Mutating a minibinder against a RelE/ParE family toxin

The target was a bacterial toxin of the RelE/ParE family, from a type II toxin-antitoxin system. All structures and binding outcomes here came from computation, and nothing was measured at the bench.

Target sequence: MTQAWQVVFYELPSGRCPVAEFITAQSKSDQALILAELDELQAFGPFPRGNKLRPLRGRLWELRFRGSRCPYRFLFFRASERKIVVVHAFCKQSRKTPQRDLELALRRMREYLSRN

Starting binder, 70 residues: MSEERRERRRKARVRLYEVLIKVKSSDDFEKILEKFGDDEDFTVLIAYLRYLLRREKRKKRRKRKRRKRR

The starting design sat on the target mainly through helices 1 and 3. On helix 1, R6, R10 and R13 formed salt bridges with the target's E40, E37 and D39, respectively, while V14, Y17, E18 and I21 lay along the target helix running from K28 to D39. On helix 3, V44 touched the target's V7 and L38, Y48 lay among target F9, A20, I23, T24 and L35, and Y51 covered target C17, A20, E21 and T24. Binder residues near the start of helix 3 hydrogen-bonded to target Q42.

Every mutation was in the binder. Each variant was made from, and compared with, the best design up to that point, called the baseline.

1. R13→M, F42→L, T43→N and Y48→R were made together. R13 had paired with target D39, F42 had grazed target Q42, T43 had hydrogen-bonded to that glutamine, and Y48 had occupied the patch around target I23 and L35. The combination was predicted to be severely damaging. No reliable binding pose emerged. Removing a salt bridge and putting a charge on a nonpolar patch were both plausible causes, but their effects could not be separated.

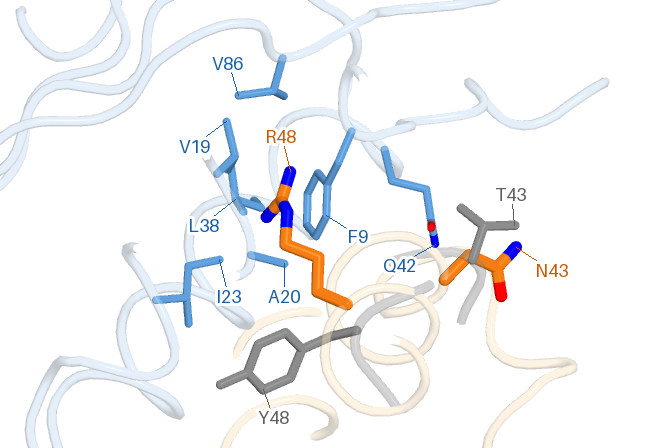
Y48→R and T43→N, laid onto the earlier pose near target F9, I23, L38 and Q42, with old side chains gray, new ones orange and target residues blue. In every panel, a dashed line is a polar contact in that particular model; the text counts only contacts that most of the models share.

2. K22→R changed a helix 1 lysine that had no lasting contact with the target. The mutation was predicted to be advantageous, and this variant became the baseline. R22 rested against target K28. Since both residues are positive, the gain probably came from the added packing of the larger side chain.

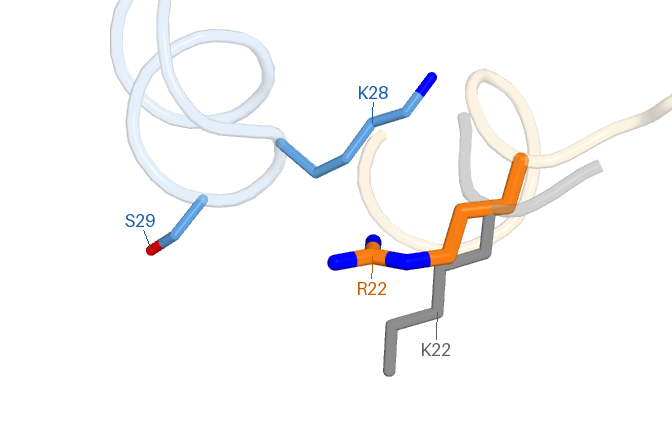
K22→R beside target K28 and S29.

3. R13→H replaced the helix 1 arginine that lay against target D39 and formed a salt bridge with it. The prediction was strongly damaging. H13 managed only a hydrogen bond to D39, and binder V14 and R22 lost touch with target A36 and K28. Histidine is shorter and mostly uncharged, so it was likely a poor partner for the aspartate.

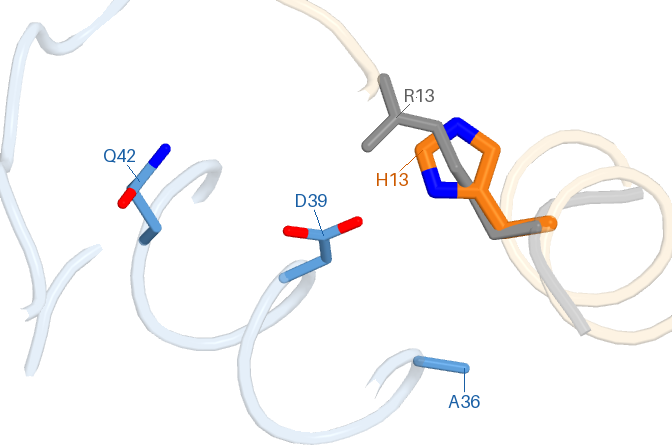
R13→H with target A36, D39 and Q42.

4. R13→H was combined with E18→A, F42→A and T43→S. R13 had paired with target D39, E18 had rested on target A32, and F42 had brushed target Q42. T43 had touched target Q6 and hydrogen-bonded to Q42 and the V7 backbone. Together they were predicted to be damaging. The pose shifted, H13 hardly reached the target, neither alanine made steady contact, and S43 kept only a bond to Q42. The lost salt bridge probably contributed, though the contacts did not explain why this set fared less badly than R13→H alone.

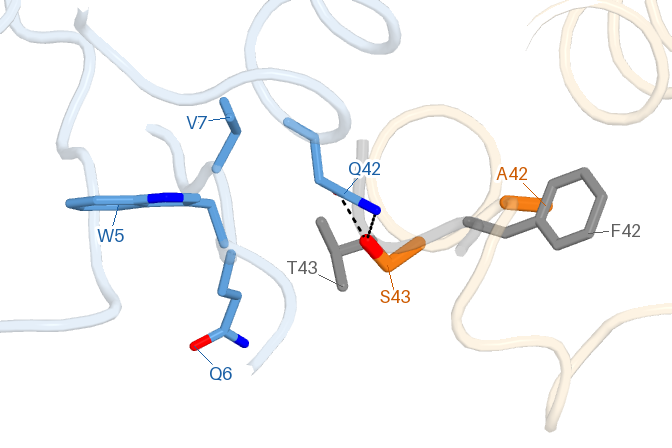
T43→S and F42→A near target W5, Q6, V7 and Q42.

5. V44→A shortened a helix 3 residue that had packed against target V7 and L38, with a backbone hydrogen bond to target Q42. This was predicted to be damaging. A44 kept V7 and the hydrogen bond but no longer reached L38, suggesting that a methyl group left this hydrophobic site underfilled.

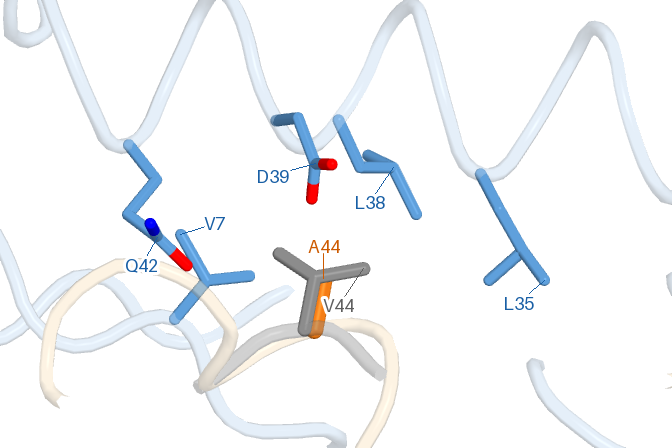
V44→A among target V7, L35, L38 and Q42.

6. V44→L lengthened the same side chain, which lay against target V7 and L38. Leucine was predicted to be advantageous and was carried forward. It kept those partners and also reached target F9. Elsewhere, binder R10 gained a salt bridge with target E37, while some backbone hydrogen bonds to target Q42 disappeared. Fuller hydrophobic packing apparently outweighed those losses.

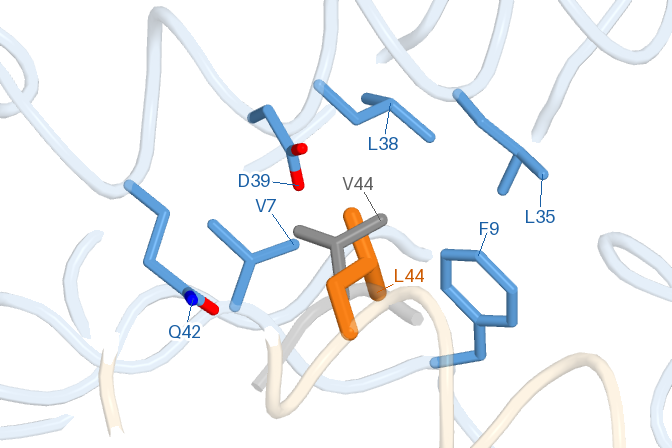
V44→L among target V7, F9, L35 and L38.

7. Y48→G removed the helix 3 ring that had covered target I23, T24 and L35 and hydrogen-bonded to target Q31. The effect was predicted to be heavily damaging. The binder could no longer be placed with confidence. Glycine offers neither packing surface nor a hydroxyl, and it tends to weaken helices, so both the interface and the fold may have suffered.

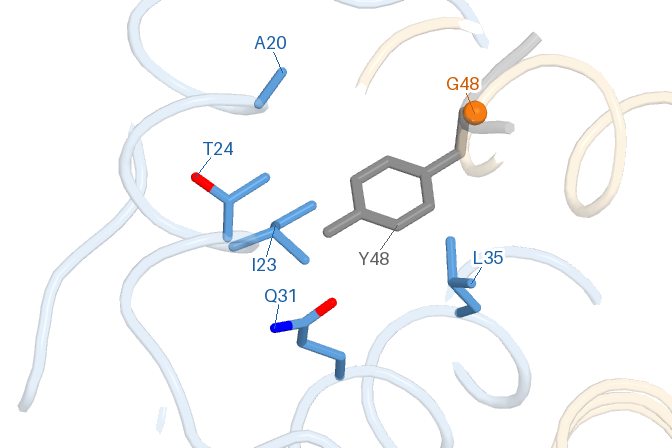
Y48→G, laid onto the earlier pose beside target I23, T24, Q31 and L35.

8. R9→I altered a helix 1 arginine that only skimmed target D39, E40, A43 and F44. It was predicted to be very damaging, leaving no dependable pose. Such faint contacts did not account for the size of the loss. A positive charge near the target's acidic residues may have helped even without close pairing.

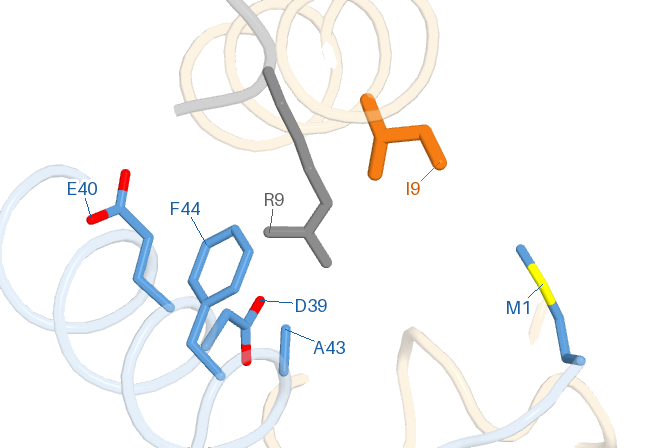
R9→I near target D39, E40, A43 and F44.

9. D28→E, D41→N, T43→S and Y51→F came as a set. D28 in helix 2 and D41 in a loop had no steady target contact, T43 had hydrogen-bonded to target Q42, and Y51 had rested on target A20 and T24. This variant was predicted to be advantageous, and all four mutations entered the baseline. F51 added contact with target E21, N41 and S43 lightly touched target Q42, and E28 made no steady contact. Binder R9 gained a salt bridge with target D39. Better ring packing or one less negative charge near the acidic patch could have helped, but no mutation could be credited alone.

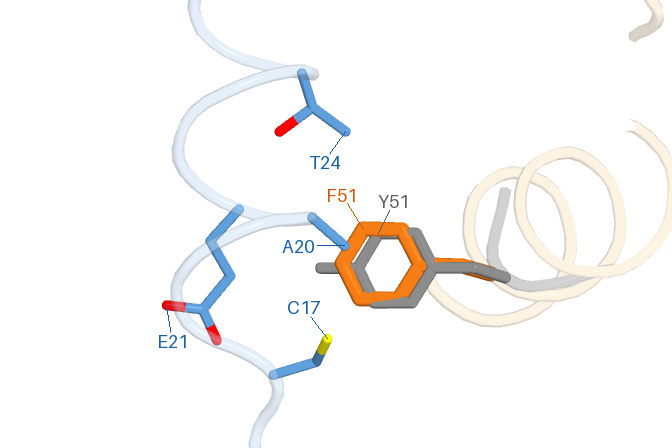
Y51→F with target C17, A20, E21 and T24.

10. E18→L, I21→L, R22→H and N41→L were introduced at once. E18 had hydrogen-bonded to target S29 and touched A32, I21 had sat among target K28, Q31 and A32, R22 had leaned on target K28, and N41 had grazed target D39 and Q42. The result was predicted to be severely damaging. No credible pose was found. Three of the mutations reshaped one stretch of helix 1 and may have spoiled its fit, although the individual effects remained unknown.

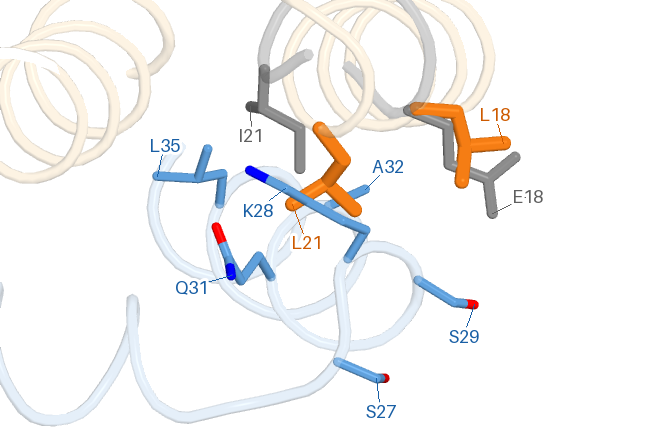
I21→L and E18→L, laid onto the earlier pose near target K28, S29, Q31 and A32.

11. L44→T exchanged the leucine that packed against target V7, F9 and L38. Threonine was predicted to be damaging. It kept L38 and hydrogen-bonded to target Q42, as did binder S43, but it lost V7 and F9. The polar bonds seemed not to repay the missing hydrophobic contact.

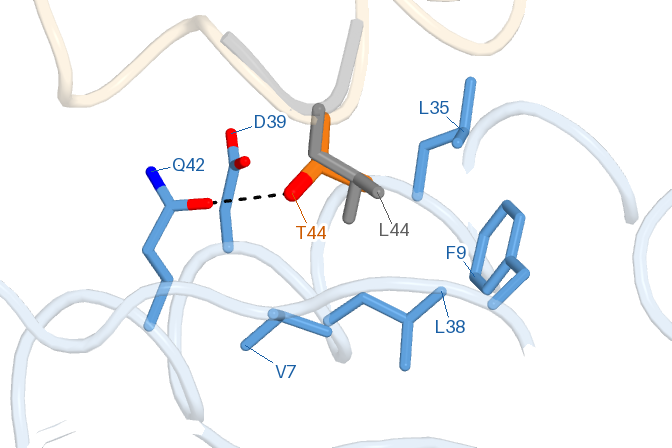
L44→T among target V7, F9, L38 and Q42.

12. F51→I replaced the helix 3 ring lying over target A20, E21 and T24. The prediction for this variant was damaging. I51 touched target C17 and A20 but left E21 and T24. A flat ring probably spanned this helix surface better than a compact, branched side chain.

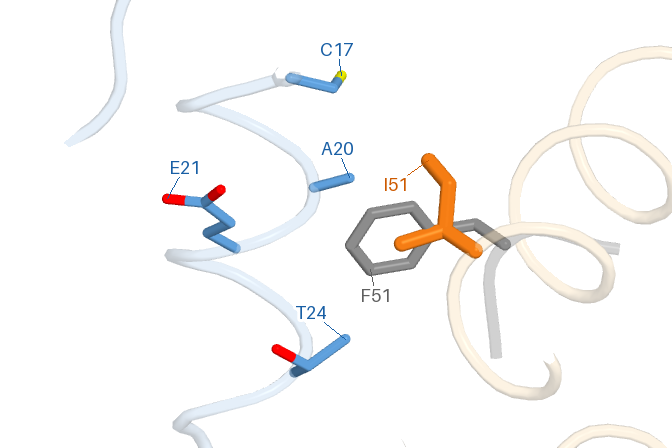
F51→I with target C17, A20, E21 and T24.

13. I21→V trimmed one carbon from a helix 1 residue that packed against target K28, Q31 and A32, with a backbone hydrogen bond to K28. The mutation was predicted to be strongly damaging. V21 lost A32 while keeping the rest. Binder R10, V14 and E18 also lost contacts with target E40, L33 and S29, respectively, which suggested that isoleucine had helped seat much of the helix.

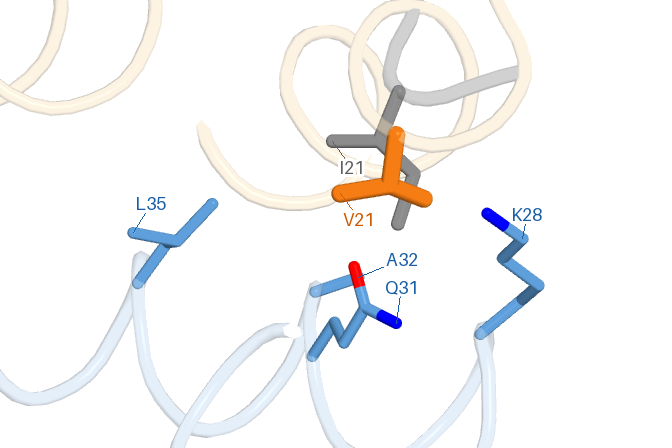
I21→V beside target K28, Q31, A32 and L35.

14. S43→A removed the hydroxyl from a helix 3 serine that only brushed target Q42. It was predicted to be tolerated, with essentially no change, and the baseline kept its serine. A43 had no steady target contact, and hydrogen bonds from binder E18 to target S29 and from binder E40 to target Q42 lapsed. These polar contacts appeared to add little.

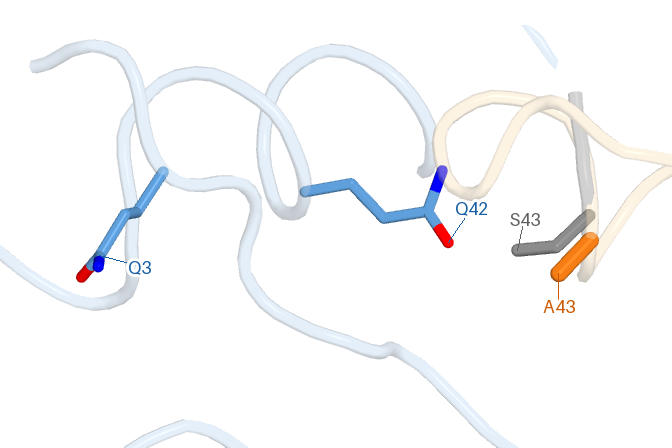
S43→A near target Q3 and Q42.

15. L52→P changed a helix 3 leucine that rested on target T24. Proline was predicted to be highly damaging. P52 made no lasting contact, the neighboring binder Y48 rearranged its contacts, and binder R22 came off target K28. Proline cannot donate the backbone hydrogen bond a helix needs, so distortion of helix 3 probably compounded the lost packing.

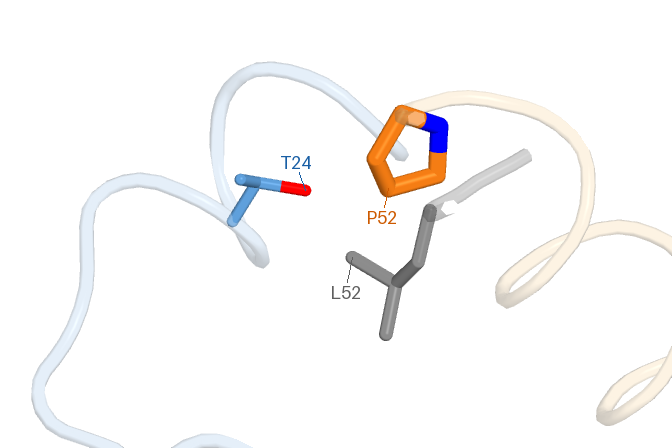
L52→P beside target T24.

16. L44→N put an amide in place of the leucine touching target V7, F9 and L38. This variant was predicted to be severely damaging. N44 held no steady contact with the target. Asparagine is close to leucine in size, so the loss pointed to a need for nonpolar character as well as bulk.

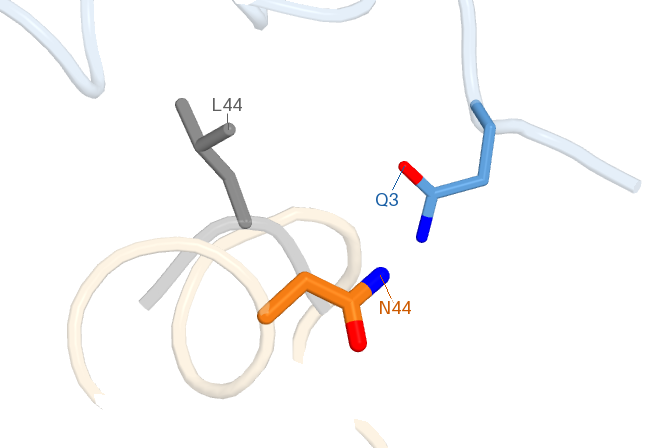
L44→N, with the old binder laid onto the new pose and target Q3 drawn.

17. R6→K, R9→H, R13→L and L44→I were tested together. R6 had touched target F44 and R49, R9 had formed salt bridges with target D39 and E40, R13 had paired with target D39, and L44 had packed on target V7, F9 and L38. The set was predicted to be heavily damaging, and no trustworthy pose remained. Losing the charges at 9 and 13 was the likeliest cause, given the single mutations there. Lysine at 6 and isoleucine at 44 could not be judged separately.

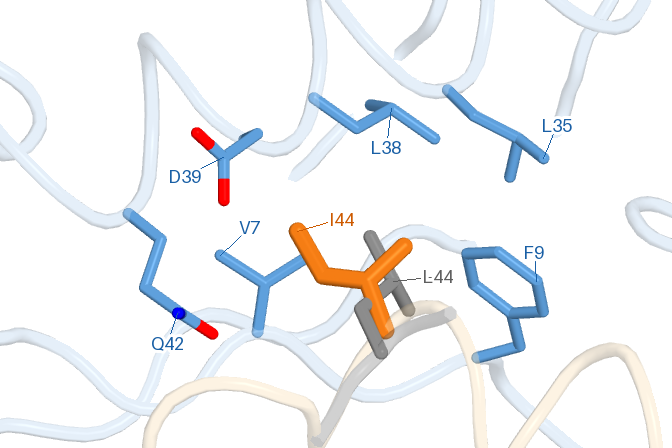
L44→I among target V7, F9, L35 and L38.

18. Y17→L replaced the helix 1 tyrosine lying on target A32, L35 and A36. The swap was predicted to be very damaging. L17 touched the same residues, so its own contacts did not explain the loss. However, binder R9 lost its salt bridge with target D39 and binder V14 left target L33, hinting that the broad ring had held helix 1 in position.

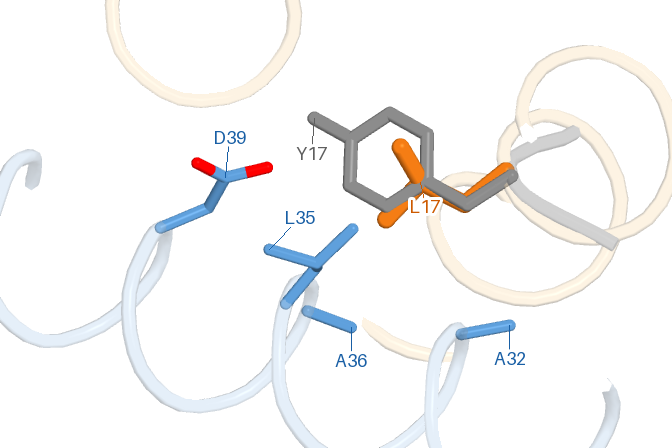
Y17→L with target A32, L35, A36 and D39.

19. R10→E, R13→K, I21→W and Y48→R were combined. R10 and R13 had paired with target E37 and D39, I21 had sat among target K28, Q31 and A32, and Y48 had covered target I23, T24 and L35. In combination they were predicted to be severely damaging. The binder had no convincing pose. Charge reversal beside acidic residues, crowding at 21 and a charge on the nonpolar patch were all possible causes, and none was isolated.

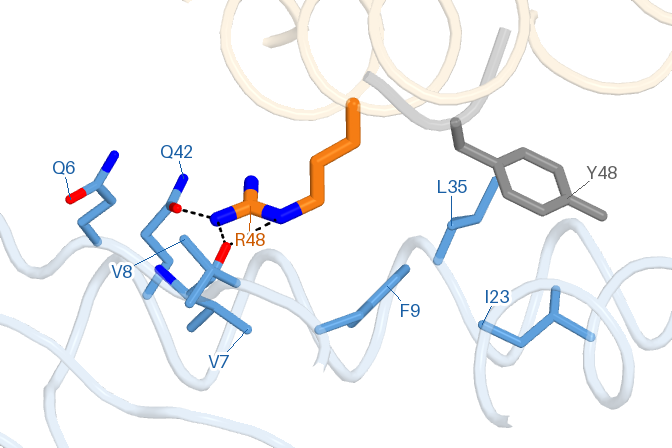
Y48→R near target V7, F9, I23 and L35.

The best design overall was variant 9, which carried K22→R, D28→E, D41→N, T43→S, V44→L and Y51→F. It was predicted to bind far better than the starting design, with a confidently modelled interface.

Final binder: MSEERRERRRKARVRLYEVLIRVKSSDEFEKILEKFGDDENFSLLIAYLRFLLRREKRKKRRKRKRRKRR

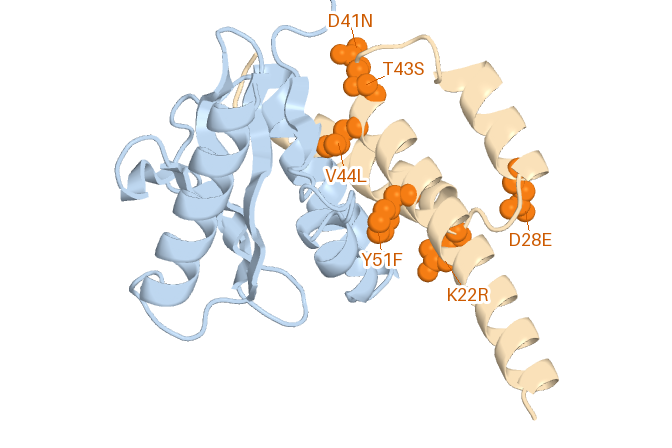
The whole final complex, with the target pale blue, the binder pale orange and side chains that differ from the start as orange spheres.

Along binder helix 1, the predictions favored positive charge facing the target's acidic D39, E40 and E37. Arginines at 9 and 13 had the clearest support, while R10 was changed only in combination. Further along, they favored tyrosine at 17 and isoleucine at 21 against the target surface around A32, and arginine at 22 against target K28.

On helix 3, they favored hydrophobic packing: leucine at 44 against target V7, F9 and L38, tyrosine at 48 over target I23, T24 and L35, an aromatic ring at 51 over target A20, E21 and T24, and leucine at 52. Position 43, beside target Q42, accepted serine or alanine. The changes to avoid, by these predictions, were removing the charge at 9 or 13, shrinking 17 or 21, placing small or polar residues at 44, removing the rings at 48 or 51, and putting glycine or proline into the binding face of helix 3.